# Mutational analysis of a nanobody against a DUF397 protein

The target is a DUF397 domain-containing protein from Natrialbaceae, possibly a single domain of the full protein. Its modelled binding site consists of strands bearing aromatic residues and threonines, bordered by loops rich in arginine and proline.

Target sequence: MSQSRTQRVRGRSPPDREDGWQVTTVPRRTTNDSGAAVCAVTGATVPLEETHYFVTLRKPTPGRHQPPEFDHLVVAEGALGELDEWLEDD

Starting nanobody (VHH): EVQLLESGGGEVQPGGSLRLSCAASGFFFDDDIMHWYRQAPGKQREWVSTIQTADNIDYAESVKGRFTISRDNAKNTLYLQMSSLRAEDTAVYYCARYDLFGPGDSVWGQGTLVTVKP

Structure prediction before any mutation:
Amino acid sequence: MSQSRTQRVRGRSPPDREDGWQVTTVPRRTTNDSGAAVCAVTGATVPLEETHYFVTLRKPTPGRHQPPEFDHLVVAEGALGELDEWLEDD
Amino acid sequence: EVQLLESGGGEVQPGGSLRLSCAASGFFFDDDIMHWYRQAPGKQREWVSTIQTADNIDYAESVKGRFTISRDNAKNTLYLQMSSLRAEDTAVYYCARYDLFGPGDSVWGQGTLVTVKP
Repeated sequence: MSQSRTQRVRGRSPPDREDGWQVTTVPRRTTNDSGAAVCAVTGATVPLEETHYFVTLRKPTPGRHQPPEFDHLVVAEGALGELDEWLEDD
Repeated sequence: EVQLLESGGGEVQPGGSLRLSCAASGFFFDDDIMHWYRQAPGKQREWVSTIQTADNIDYAESVKGRFTISRDNAKNTLYLQMSSLRAEDTAVYYCARYDLFGPGDSVWGQGTLVTVKP
């Protein structure tokens, strides 16, 4: 499930930021951090110590003298099924 | 605790080759974003290469075609294969883990020195 879903969302763009960002991976994670994040899809609070998806984003830089830019989204475990519809079609 | 340890540096003649290693511990290494940087004496740190997956690899223009970044997730190790080395490649080479929760790279190794003799 997670591998098939990762293949479907890879290269897609999040709607919540400027152009140029693309999804690269959607690892399933639990951290030892007692912090929390906001689920990008639902707006719900996600304790980072609980299972969640850590969606990575990459924005290439022109000129090849600087690394690409990276960012991430947190998606609640129960919201993974909605991620495909939330992302922009490309 | 996150730790990164570079090795494999040394002295080499122009045109020579070296393979650098970065042993990683204290985090889940697989598909984490990893960089190589270098710093020559008296210069600012310079980005060299970035890897996330085999399909997401980037090189600085100055090293493209001469350096190859790779990783072995089973060994928690990042590599930099350097060939066709030039005097301007002389530097301390650092591996770095990109911390997506912070403002940029947050964990660095101690570095390994590469000297290309004139």

Numbering is sequential along each chain rather than by an antibody scheme. All structures are predictions, and all binding outcomes are computed from their interfaces, not measured. Each mutant is built on and compared with the working design, the best so far, which is initially the starting nanobody.

## 1. D32T/D55R

Binder D32 in CDR1 grazes target R29, while D55 in CDR2 forms a salt bridge with target R10. The mutant ranks worse and is dropped. It has no reliable placement, but an arginine facing R10 plausibly turns attraction into repulsion. Neither mutation is tested alone.

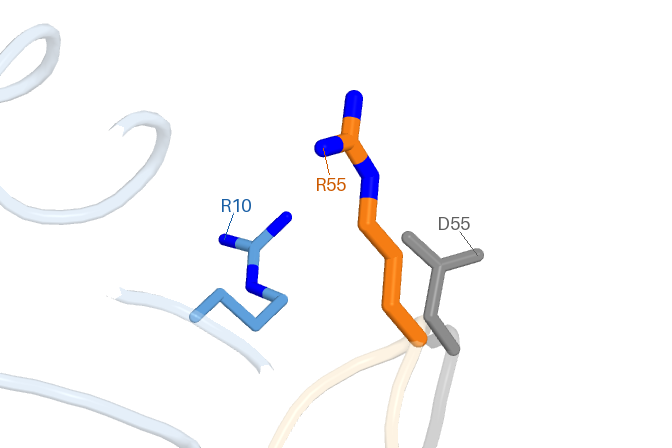
D55R near target R10, with the old side chain gray, the new one orange and the target residue blue. Throughout, dashed lines are the polar contacts of just the one model drawn; some don't hold up in repeat predictions, and the text doesn't count them.

## 2. Q52F/D55E

In CDR2, Q52 hydrogen-bonds to target T24 and T56, and D55 pairs with target R10. Predicted binding is weaker, and the binding mode becomes uncertain. Glutamate keeps the charge whereas phenylalanine cannot keep the hydrogen bonds, so Q52F is the likelier cause, although the longer acid may contribute.

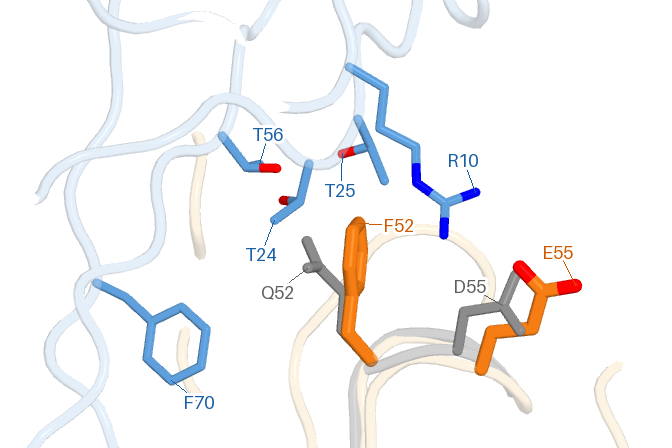
Q52F/D55E overlaid on the earlier pose, with target R10, T24, T25 and T56.

## 3. Q52W

Here binder Q52, the partner of target T24 and T56, changes alone. The mutant scores below the working design and cannot be docked with confidence. A bulky indole probably fits poorly among threonine hydroxyls, where an amide can both donate and accept hydrogen bonds.

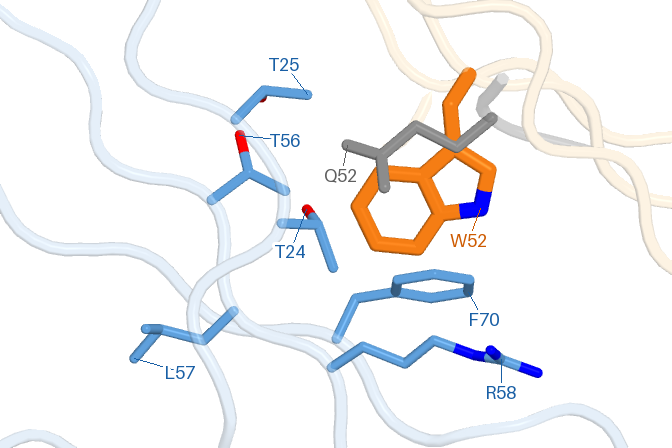
Q52W among target residues including T24, T25 and T56.

## 4. T50S

T50 in CDR2 rests against target P68 and F70. Serine is predicted to be severely damaging, and no dependable complex emerges. The mutation removes only a methyl group, which suggests that close nonpolar packing against these rings matters.

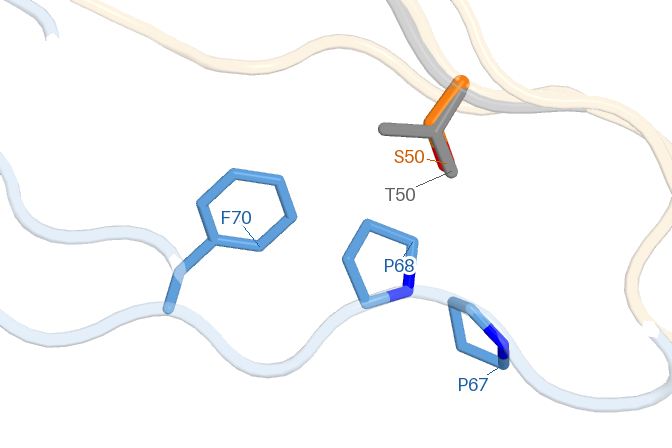
T50S superimposed on the earlier pose, beside target P67, P68 and F70.

## 5. D55W

Binder D55 lies against target R10 and complements its charge. With tryptophan, predicted affinity decreases sharply. The model leaves the new contacts unresolved; loss of the salt bridge, added bulk or both could be responsible.

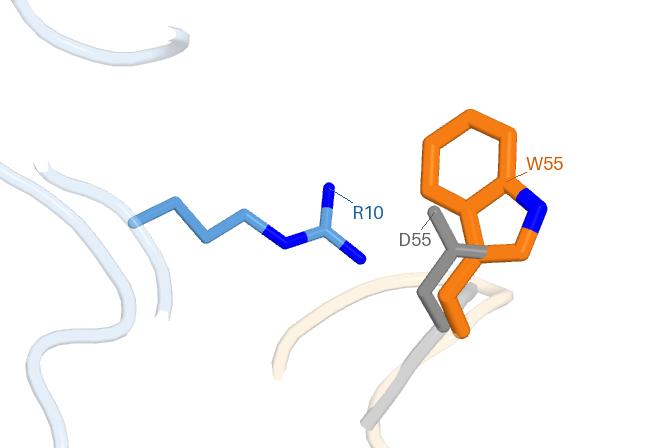
D55W and target R10, shown in the earlier pose.

## 6. Y98F

Y98 in CDR3 contacts the ring of target F70. The phenylalanine mutant ranks far worse, with no trustworthy orientation on the target. The hydroxyl appears to matter, but the contacts do not explain why, since the aromatic ring is retained.

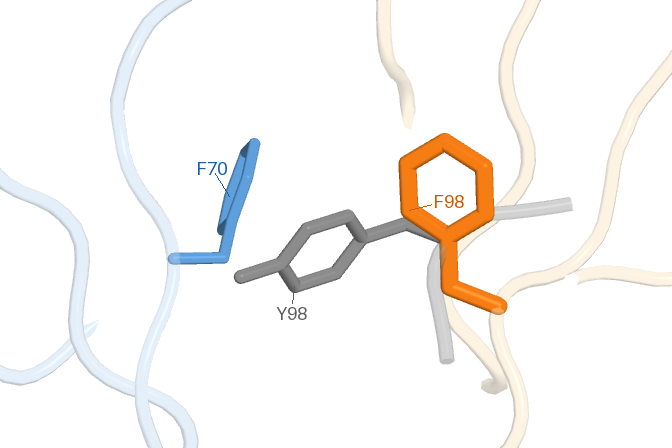
Y98F next to target F70.

## 7. N56G

N56 in CDR2 sits against target T24. Glycine is predicted to be damaging, so the starting nanobody remains the working design. The mutant's position is uncertain, but removing the side chain presumably sacrifices that packing and may loosen the loop.

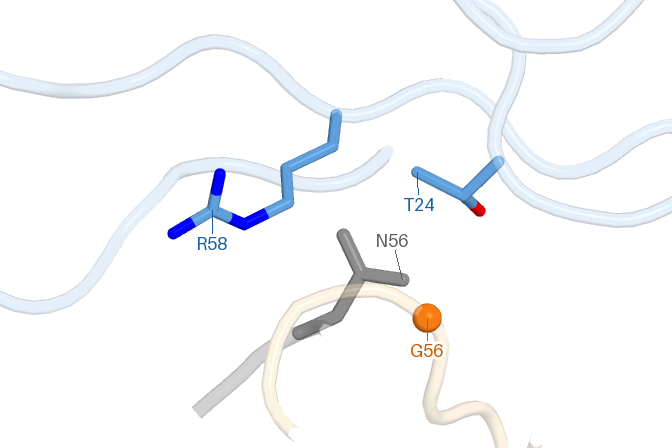
N56G with target T24 and R58.

## 8. T53D/F101M

T53 in CDR2 makes marginal contact with target T25, and F101 in CDR3 lies against target F54 and H72. Predicted binding is stronger, and both mutations enter the working design.

D53 lightly contacts target R10 and T25, M101 retains the F54 contact, and binder framework residue W47 gains packing with target R64. Extra negative charge near R10 or a more adaptable side chain at F54 could help, but their effects cannot be separated.

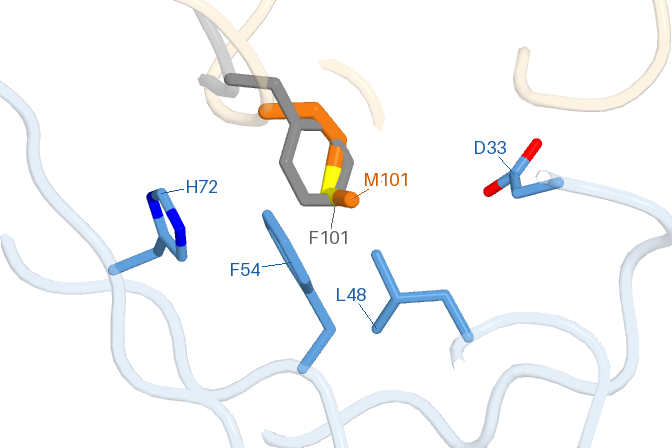
F101M with target D33, L48, F54 and H72.

## 9. Q52N

In the working design, Q52 hydrogen-bonds to target T24, T25 and T56. The asparagine mutant scores far below it and lacks a well-defined binding mode. The same amide on a shorter side chain probably fails to reach the threonines. Given the aromatic mutants, both length and polarity seem important here.

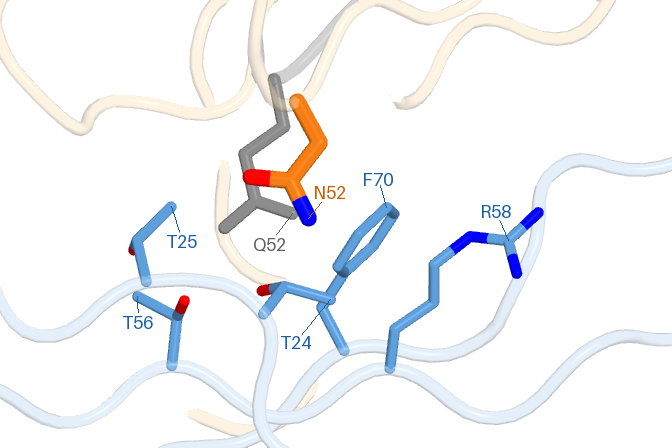
Q52N overlaid on the earlier pose, near target T24, T25 and T56.

## 10. L100F

L100 in CDR3 nestles against target F54, F70 and D71. Phenylalanine is predicted to be tolerated, ranking about the same, and is not kept. F100 additionally reaches target T56 and H72, but binder M101 loses target F54 and binder W47 loses target R64. These gains and losses may cancel.

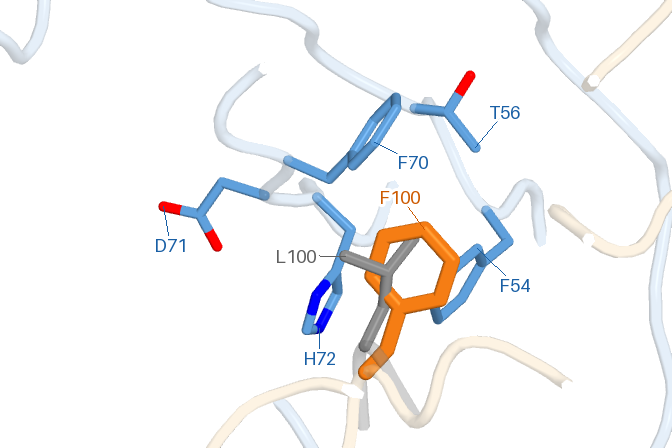
L100F against target F54, T56, F70, D71 and H72.

## 11. D53S/L100M

Binder D53 brushes target R10 and T25, while L100 meets target F54, F70 and D71. Predicted binding is much weaker, and the complex is not modelled reliably. Removing charge near R10 or placing a more flexible chain on the aromatic patch could each be costly; this pair does not distinguish them.

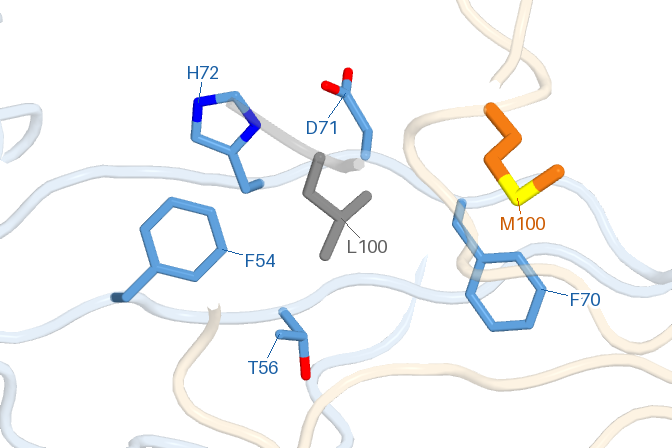
L100M superimposed on the earlier pose, with target F54, F70, D71 and H72.

## 12. D58E

D58 in CDR2 forms a salt bridge with target R58 and touches target P68. The glutamate mutant ranks worse.

E58 keeps the bridge but loses P68, and the nanobody shifts. Binder F29 gains packing with target R29, T30 and T31, while W47 leaves target R64 and H65, and binder K64 approaches the like-charged R64. Accommodating the longer acid apparently displaces the framework from this target loop.

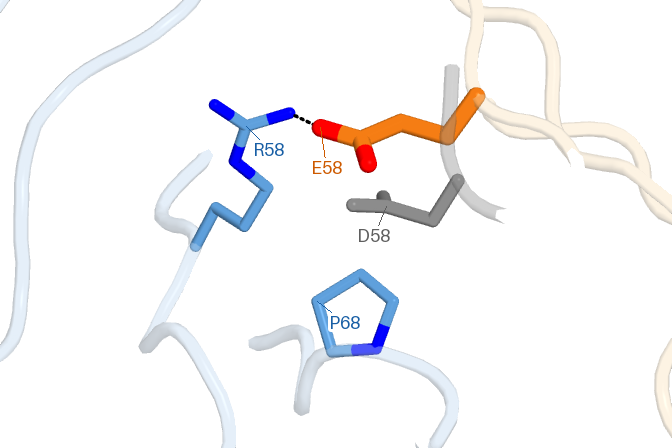
D58E beside target R58 and P68.

## 13. F27H/N56D

F27 in CDR1 has no persistent target contact, and binder N56 leans on target T24. Predicted affinity is essentially unchanged, and neither mutation is retained.

H27 also stays unengaged, while D56 keeps T24 and adds a salt bridge to target R10. Binder F29 gains packing with target R29, and binder D31 a hydrogen bond to target T25. The contacts do not explain why these additions bring no net benefit.

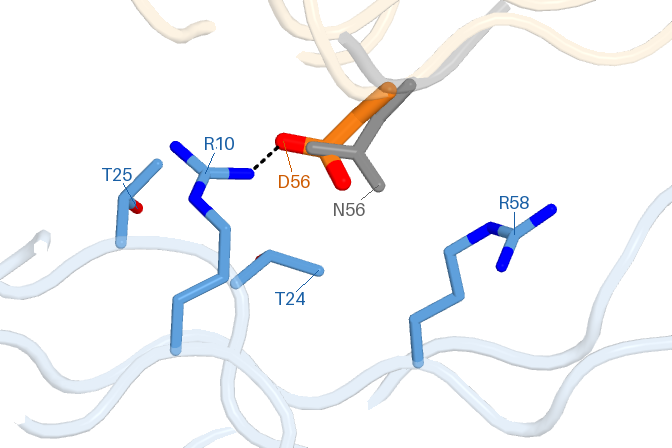
N56D with target R10, T24, T25 and R58.

## 14. L100D

Binder L100 covers target F54, F70 and D71. Aspartate is predicted to be highly damaging and yields no credible docked arrangement. Burying a carboxylate against aromatic rings, next to the acidic D71, likely combines lost hydrophobic packing with repulsion.

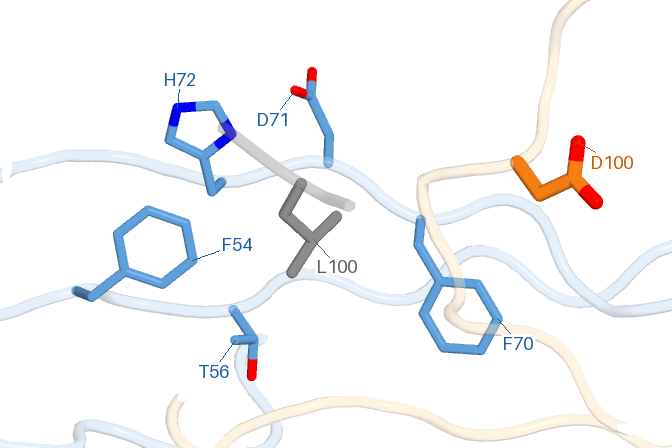
L100D shown in the earlier pose, near target F54, F70 and D71.

## 15. H35F

H35 in CDR1 only skims target P67 and F70. With phenylalanine, predicted affinity decreases.

F35 packs against F70, but the nanobody moves. Binder W47 gains target P68 while losing R64 and H65, and binder E61 loses its backbone hydrogen bond to target R64. The larger ring seems to gain local contact at the expense of the framework's hold.

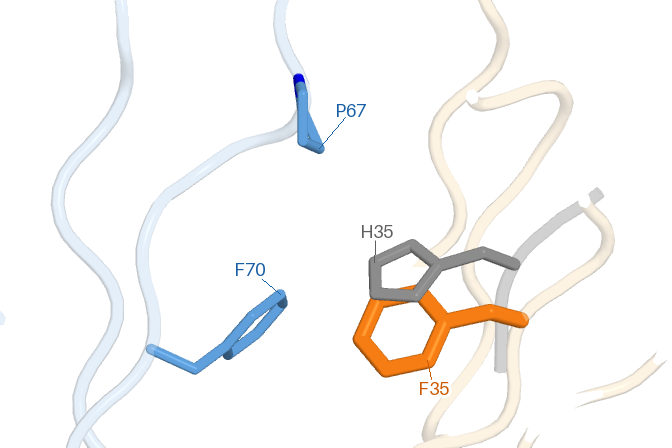
H35F with target P67 and F70.

## 16. D58G/Y98F

Binder D58 engages target R58 and P68, and Y98 adjoins target F70. The mutant scores far below the working design, with no reliable placement. Glycine cannot form the salt bridge, but Y98F alone ranks far worse in mutant 6, so the cost of D58G is unknown.

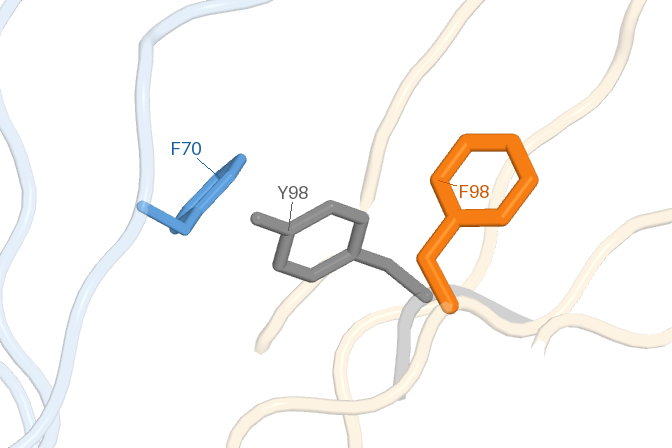
Y98F overlaid on the earlier pose, beside target F70.

## 17. P103K

P103 in CDR3 makes no consistent contact with the target. Lysine is predicted to be advantageous and joins the working design.

K103 forms a salt bridge with target D71. In CDR1, F29 gains packing with target R29, and D31 hydrogen-bonds to target T25. Charge pairing is the likely benefit, although replacing proline may also let the loop settle differently.

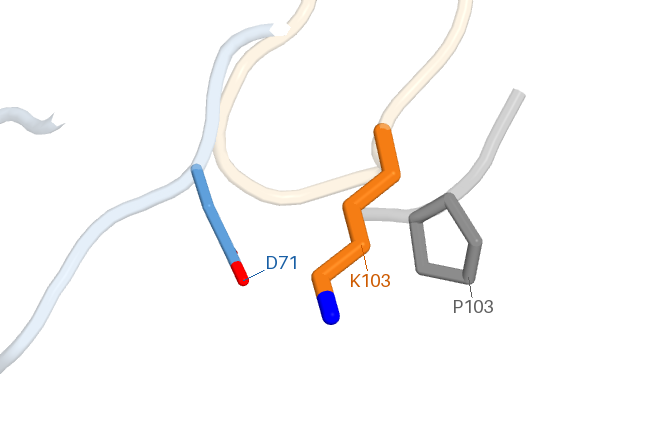
P103K and target D71.

## 18. N56T

Binder N56 in CDR2 abuts target T24. The threonine mutant scores above the working design and replaces it.

Binder T56 preserves the T24 packing and hydrogen-bonds to target R10, while binder Q52 picks up packing and a hydrogen bond with target T25. Since glycine ranks worse and aspartate, alongside F27H, reaches R10 without benefit, the branched shape of threonine may help by steadying CDR2.

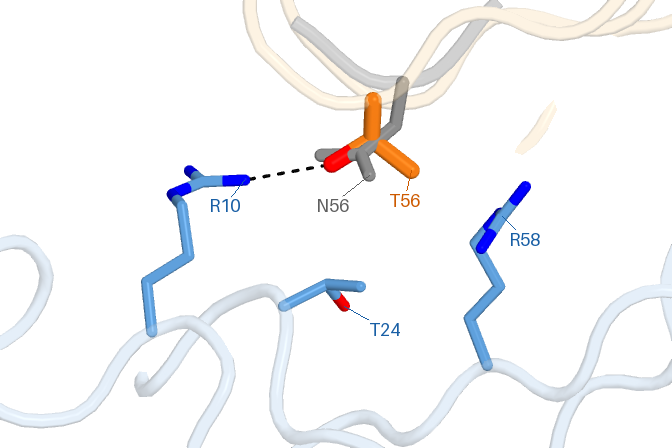
N56T with target R10, T24 and R58.

## Final design and target preferences

The best design is T53D/N56T/F101M/P103K. It ranks far better than the starting nanobody, and its interface is predicted with moderate confidence.

Final sequence: EVQLLESGGGEVQPGGSLRLSCAASGFFFDDDIMHWYRQAPGKQREWVSTIQDADTIDYAESVKGRFTISRDNAKNTLYLQMSSLRAEDTAVYYCARYDLMGKGDSVWGQGTLVTVKP

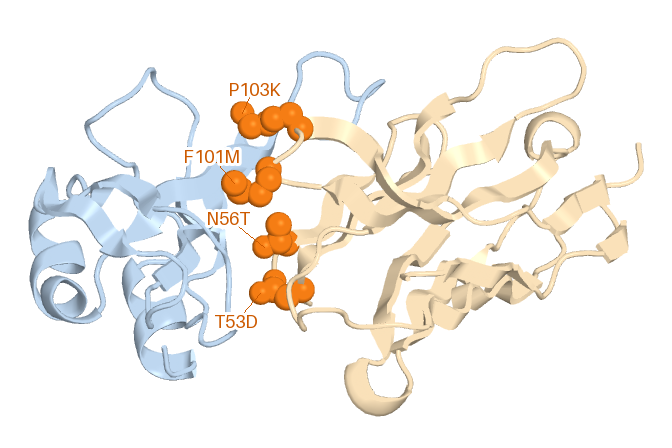
The final complex, with the target pale blue, the binder pale orange and side chains that differ from the start as orange spheres.

The predictions favor nonpolar packing over target F54, P68 and F70, supplied by binder I33, T50, L100 and M101. Position 50 prefers threonine to serine, position 100 accepts leucine or phenylalanine, and position 98 prefers tyrosine for reasons that remain unclear. Target T24, T25 and T56 are best matched by glutamine at binder position 52, with threonine nearby at binder position 56.

Around this core, the models favor complementary charges: binder D53 and D55 near target R10, D31 at target R29, D58 at target R58, and K103 at target D71. Framework residues W47 and E61 hold the target loop from R64 to P68.

The predictions disfavor aromatic or shortened side chains at binder position 52, tryptophan and probably arginine at 55, glycine at 56 and aspartate at 100. They also argue against enlarging positions 35 and 58, where new contacts come with a shifted nanobody and lost framework contacts.